A nanobody against a Neisseriaceae DUF4240 protein

We start with a 115-residue nanobody whose three binding loops, along with part of its framework, rest against a DUF4240 domain-containing protein from Neisseriaceae.

The target: MINLFNSKEEFFSFFLNEEWSISKKFLDDKSWNAIPVPNTLTLIESEWLSNSIHSLGFDHYIEFTFEYEGDIYQRKIANNQENIFYSDFNNLQSYIIITNENLDFIYFRNQNNLYHLFCGKYDFIYNCVKCSNRMAKEIFFSYGVYDYNEQNDEHYYLKKIWEYYKS

The starting binder: QVQLQESGGGLVQPGGSLRLSCAASGSGFSRYTFGWYRQPPGKQREWVATIEPGGNTLYADSVKGRFAISRDNAKNTVYLQMNDLKPEDTAVYYCNAVLGRDLSWGQGTQVTVSS

Structure prediction before any mutation:
């Protein structure tokens, strides 16, 4: 997967916008949606993600980890709940992208652990989140590390993230 | 941000038990996800168990059925009950706490399983 890119900069521009989140251009080119979720991956989400990957016909996934403008590390990992959870929690100060060889979906978590994204077609997202867009919004703004005070920089940042993907 | 201090390590015979404690100071204990990790001699640190704010848990296959993670929000303490200990469980055990960008590690406590 990583050898399909001539440089790390090409990799970053393929997936990411200027704010180092999954770009709307990438999503629109695939006719995908994305749904933001607060904090790190939860235990139940790791089970749902693992099941969704199996439903796509994969018994492995591809893990990309990198720091801001840093080198990109790629691993191919057997798909189960524990491995997916550990991929997220072994890399808590790195960006992480989980996908497969076909780029059928993206799981993304930002470097500061403030939010994660499930990106893909409708069925994939529903299998990973299992709630309505209204409920997902309530969760996103109710369970973060962010302060509900709109003057807090983290709250403003997370508001921009939600609006970017679900406006 | 929380600060973490592990205790309860020691020398134990195979088949024995130990309970590790991870005492947290600071605010917001009930909102953190806590984990136990271990670093065996000459090996990289590996994940052992995690407990979420709501009490849901997950374990590495190597300890499933023998170890139990728990939390006491009133005492700001996370525990790792380790039963049926094996020489392979010998390691320095670390706890961590994560809530968004607030990530903290303890200094570790040594567990040695030997006859």

Numbering runs sequentially along each chain, not by an antibody scheme. The binder's Thr33, Trp47, Thr50, Leu58 and Val98 cover a hydrophobic patch formed by target Leu43, Phe85, Tyr86, Phe89 and Leu92. From the third loop, CDR3, binder Arg101 makes a salt bridge to target Glu154. All structures and binding outcomes here are computed predictions, not measurements.

We compare each candidate with the parent sequence, the best design so far. Mutated residues are always the binder's, and the partners they touch are the target's.

Our first candidate is Asn56→Ser + Leu99→Tyr + Leu103→Phe. Asn56 grazes target Leu43, Leu99 grazes Asn39, and Leu103 lies against Leu92 and Gln93. The prediction flags it as probably tighter than the start, so it becomes the parent sequence. Ser56 stays peripheral and Phe103 keeps Gln93, while Tyr99 meets target Tyr143 and hydrogen-bonds to the Gly144 backbone. The tyrosine plausibly helps, but these mutations share the credit.

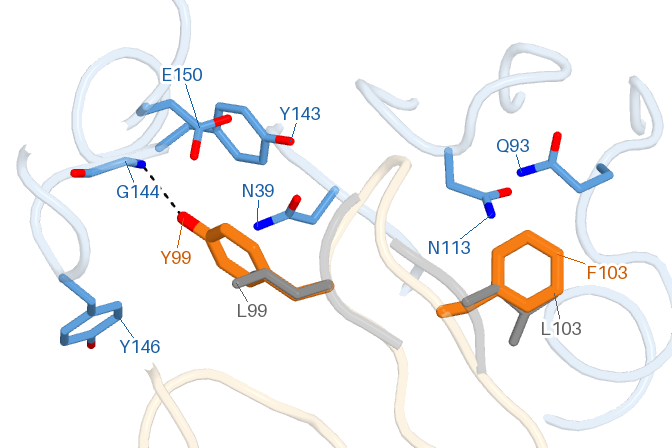
Leu99→Tyr + Leu103→Phe near target Gln93, Tyr143 and Gly144, with old side chains gray, new ones orange and target residues blue. Each close-up shows one of several predicted models, with close polar atoms joined by dashes; a bond that most other predictions lack is treated as absent in the text.

Next is Tyr59→Lys + Tyr99→Gln. Tyr59 brushes target Glu82, and Tyr99 engages Tyr143 and Gly144. Predicted affinity worsens sharply. Lys59 remains marginal, and Gln99 hydrogen-bonds to Asn39 and Gly144 but leaves Tyr143. Hydrogen bonds may not compensate for the ring, though either mutation could be responsible.

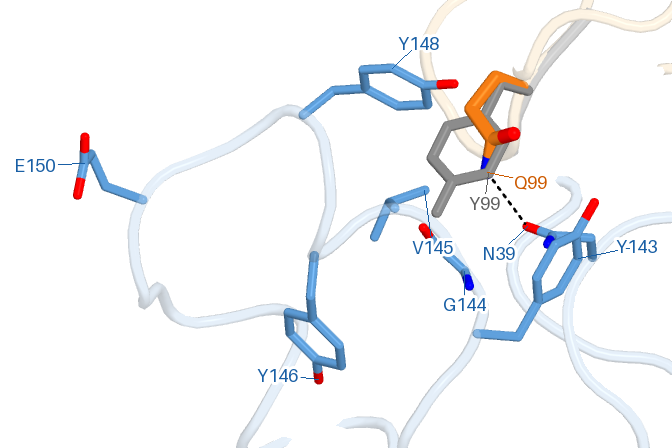
Tyr99→Gln beside target Asn39, Tyr143 and Gly144.

Now take Thr50→Val + Gly100→Arg. Thr50 touches target Phe85, and the Gly100 backbone hydrogen-bonds to Asn39 and Asn113. Modelled binding shows a gain, and both mutations join the parent sequence. Val50 reaches Leu43, Phe85 and Phe89. Arg100 keeps the backbone bonds, lies along Asn39, Leu114 and Tyr143, and pairs with Glu154. Binder Tyr37 and Asn96 also settle onto Phe89, although Tyr99 loses its Gly144 bond. Both nonpolar burial and charge pairing may contribute.

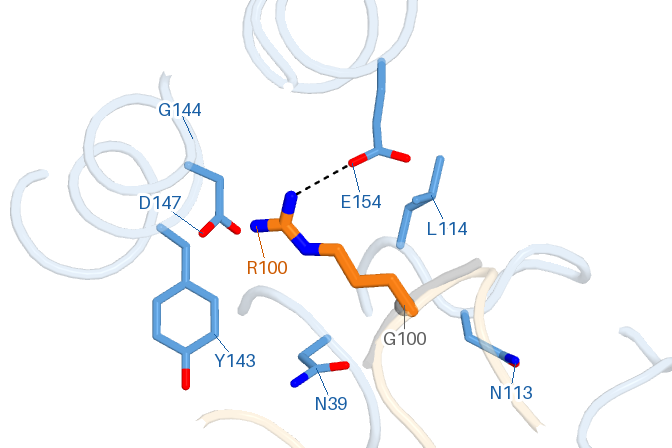
Gly100→Arg among target Asn39, Leu114, Tyr143 and Glu154.

Tyr99→Leu removes a ring that now leans on target Asn39. We expect this binder to be far less able to bind. Leu99 finds no lasting partner, and the backbone of binder Arg100 lets go of Asn39, suggesting that tyrosine helps position the loop.

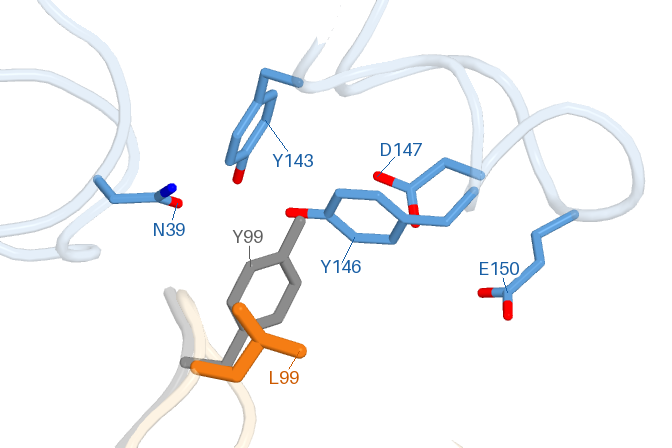
Tyr99→Leu near target Asn39, Tyr143 and Asp147.

Consider Val50→Thr + Glu52→Gln + Ser56→Gly, all in CDR2. Val50 sits in the hydrophobic patch, Glu52 touches target Thr42 and hydrogen-bonds to the Leu43 backbone, and Ser56 skims Leu43. Computed affinity falls steeply. The binder cannot be placed reliably, so contacts offer no explanation.

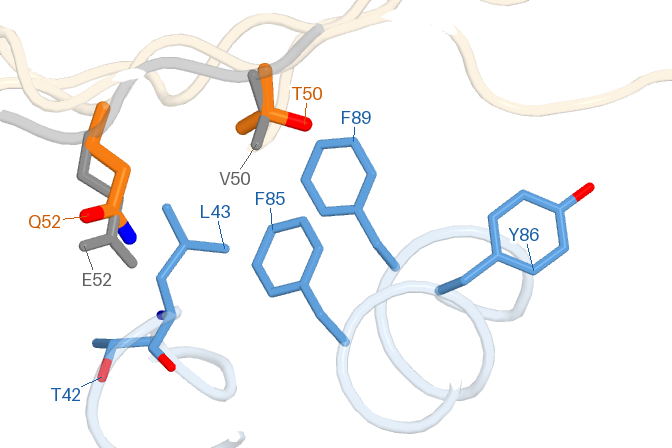
Val50→Thr + Glu52→Gln by target Thr42, Leu43 and Phe85.

Tyr99→Lys swaps the ring against target Asn39 for a flexible, charged chain. The prediction marks it as probably much looser. Lys99 holds no steady contact, and binder Arg100 bonds to Asn39 through its side chain instead of its backbone. Again, tyrosine seems to brace the loop.

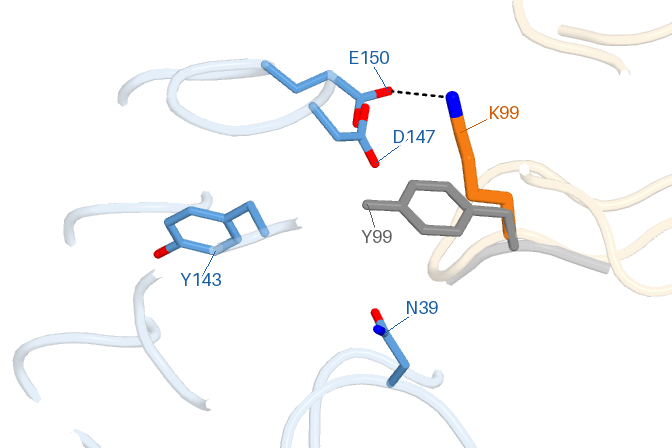
Tyr99→Lys near target Asn39, Asp147 and Glu150.

With Val50→Thr + Arg100→Gly + Arg101→Ser, we change the valine in the patch and both arginines paired with target Glu154. Predicted affinity drops a long way. The binder shifts, Thr50 retains only Phe85, and binder Tyr37 and Asn96 leave Phe89. Ser101 hydrogen-bonds to Glu154, probably a poor substitute for salt bridges, though we cannot separate the effects.

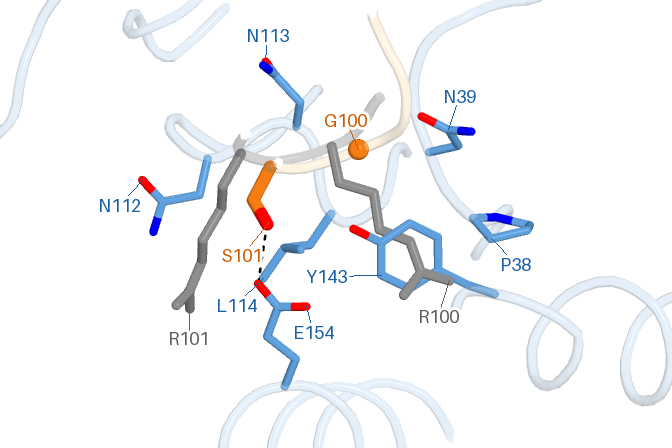
Arg100→Gly + Arg101→Ser around target Asn112, Leu114 and Glu154.

Val50→Leu + Arg100→Met enlarges the residue touching target Leu43, Phe85 and Phe89, and removes a charge facing Glu154. The computed result is a large loss of binding. Leu50 misses Phe89, while Met100 keeps the packing without the salt bridge or the Asn113 bond. Hydrophobicity alone appears insufficient at one or both positions.

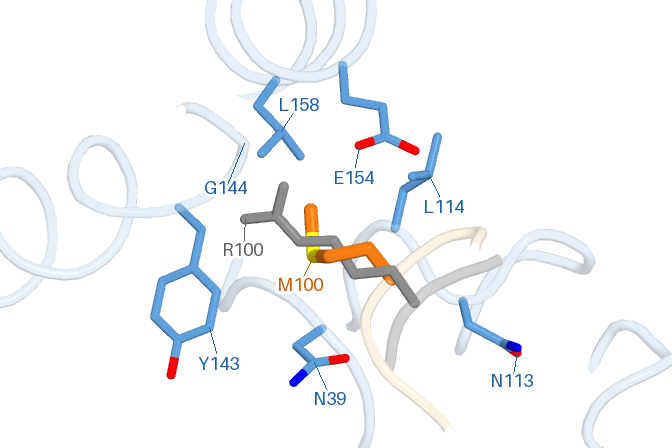
Arg100→Met among target Asn39, Leu114, Tyr143 and Glu154.

Leu58→Tyr alters a side chain resting on target Leu43 and Glu82. This candidate is expected to bind far less well. Tyr58 keeps only Leu43, and binder Thr33, Tyr37 and Trp47 lose contacts with Phe89, Asn90 and Tyr86, respectively. The bulkier ring may disturb how this whole face sits.

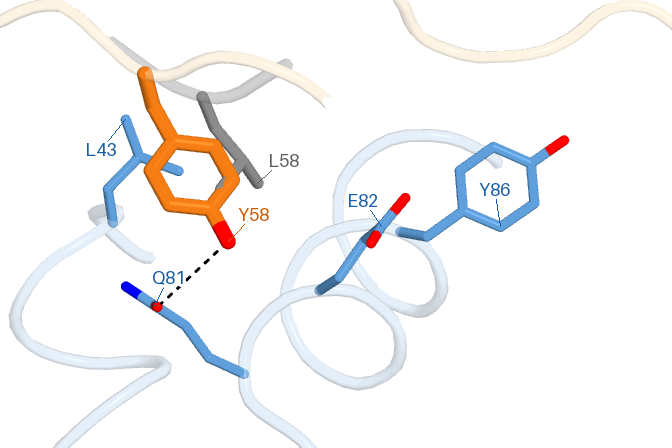
Leu58→Tyr beside target Leu43, Glu82 and Tyr86.

In Val98→Tyr + Tyr99→His, the outgoing valine touches target Phe89 and Leu92, and the outgoing tyrosine touches Asn39. Modelled affinity falls far below that of the parent sequence. No trustworthy arrangement emerges, so crowding at position 98 is only a guess.

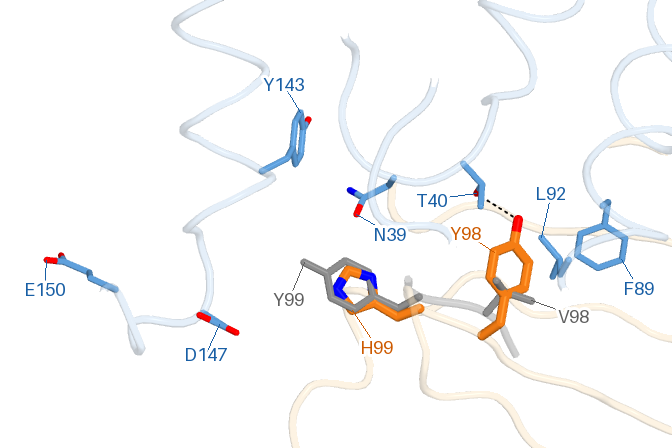
Val98→Tyr + Tyr99→His near target Asn39, Phe89 and Leu92.

Then comes Arg31→His + Val50→Asn + Arg101→Ser. Arg31 pairs with target Asp147, Val50 occupies the patch, and Arg101 pairs with Glu154. The forecast is probably much weaker binding. The binder's placement is uncertain, but removing charges and putting an amide against nonpolar residues could both be costly.

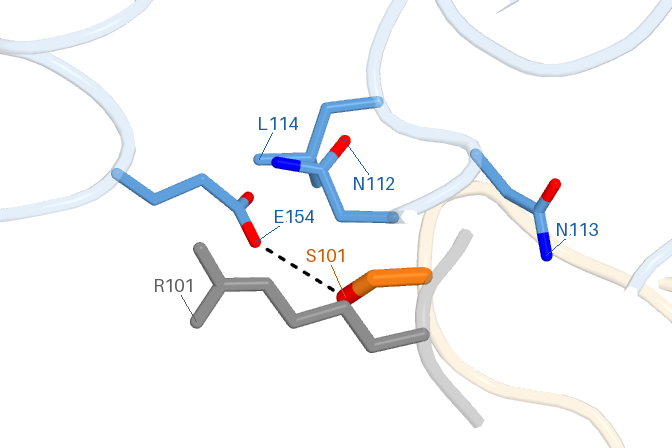
Arg101→Ser beside target Asn112, Leu114 and Glu154.

Phe103→His changes a ring that now touches target Leu92 and Gln93. Predicted affinity improves, and the parent sequence takes this mutation. His103 keeps only Leu92, so the contacts don't explain the gain. Perhaps a smaller, more polar ring suits this spot.

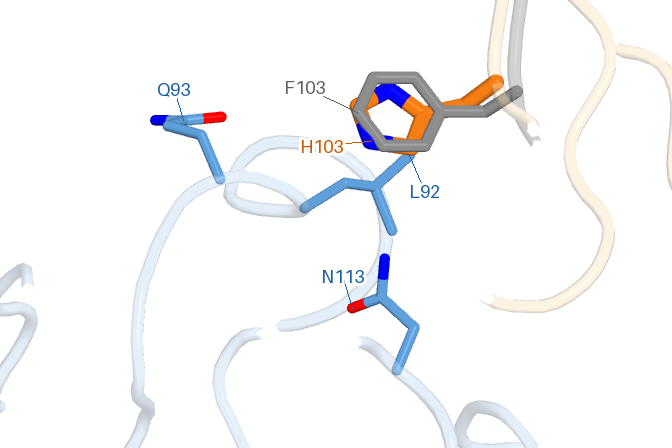
Phe103→His near target Leu92, Gln93 and Asn113.

Now look at Ser56→Gln + Asn96→Val + Val98→Phe. Ser56 skims target Leu43, Asn96 touches Phe89, and Val98 touches Phe89 and Leu92. Computed binding shows a heavy loss. Gln56 stays peripheral and Phe98 keeps the same partners, but Val96 disengages and binder Val50 loses Leu43. Packing across the patch may be disturbed, though no single mutation can be blamed.

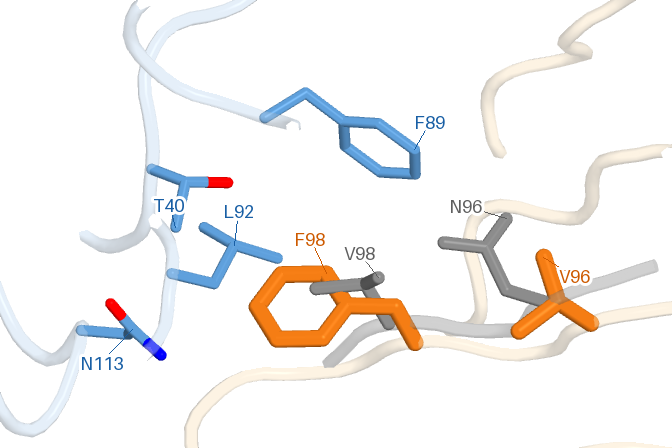
Asn96→Val + Val98→Phe by target Phe89 and Leu92.

Ser56→Arg lengthens a side chain that hardly reaches target Leu43. We expect this to leave the nanobody much less able to bind. Arg56 settles against Leu43 and Ile44, and binder Arg31 pairs with Asp147, yet Asn96 comes off Phe89. The added contacts may come at the expense of the fit elsewhere.

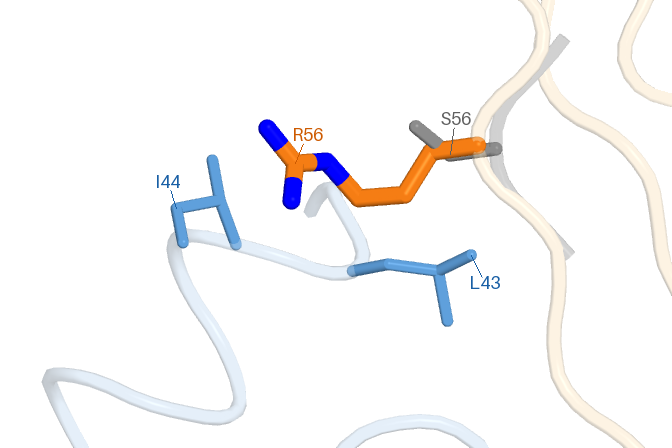
Ser56→Arg beside target Leu43 and Ile44.

Val50→Thr, alone, exchanges a methyl for a hydroxyl amid target Leu43, Phe85, Tyr86 and Phe89. Predicted affinity falls sharply. Thr50 holds only Phe85, and binder Tyr37 and Asn96 lose Phe89. The two side chains have nearly the same shape, so polarity is the likely cause.

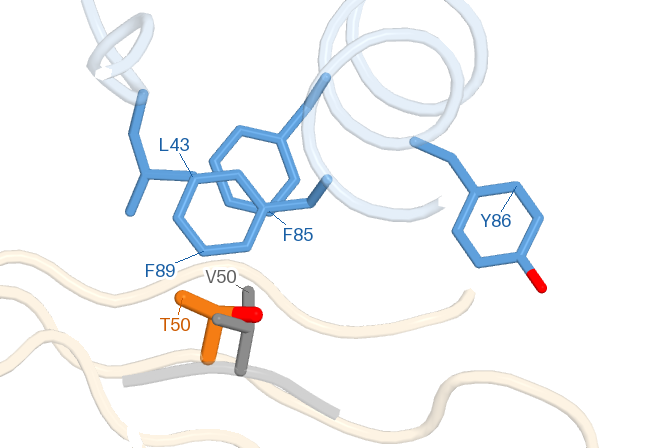
Val50→Thr among target Leu43, Phe85, Tyr86 and Phe89.

The best design overall carries Thr50→Val + Asn56→Ser + Leu99→Tyr + Gly100→Arg + Leu103→His. It is predicted to bind far better than the start, with a confidently modelled interface.

Its sequence: QVQLQESGGGLVQPGGSLRLSCAASGSGFSRYTFGWYRQPPGKQREWVAVIEPGGSTLYADSVKGRFAISRDNAKNTVYLQMNDLKPEDTAVYYCNAVYRRDHSWGQGTQVTVSS

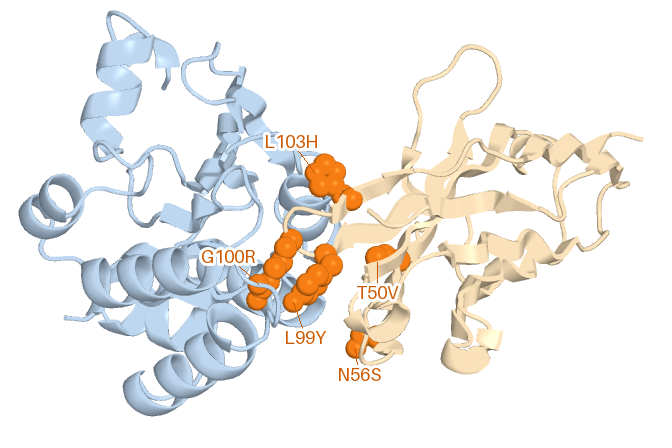
The final complex, with the target pale blue, the binder pale orange and side chains that differ from the start as orange spheres.

So what does this target want? At its hydrophobic patch, the predictions favor compact, nonpolar binder residues, most clearly Val50, supported by Leu58 and Val98, with Tyr37 and Asn96 closing around target Phe89. In CDR3 they favor Tyr99, which ends up hydrogen-bonded to target Asp147, arginines at 100 and 101 facing target Glu154, and histidine over phenylalanine at 103. They argue against a polar residue at 50, leucine or lysine at 99, and bulky replacements such as arginine at 56 or tyrosine at 58.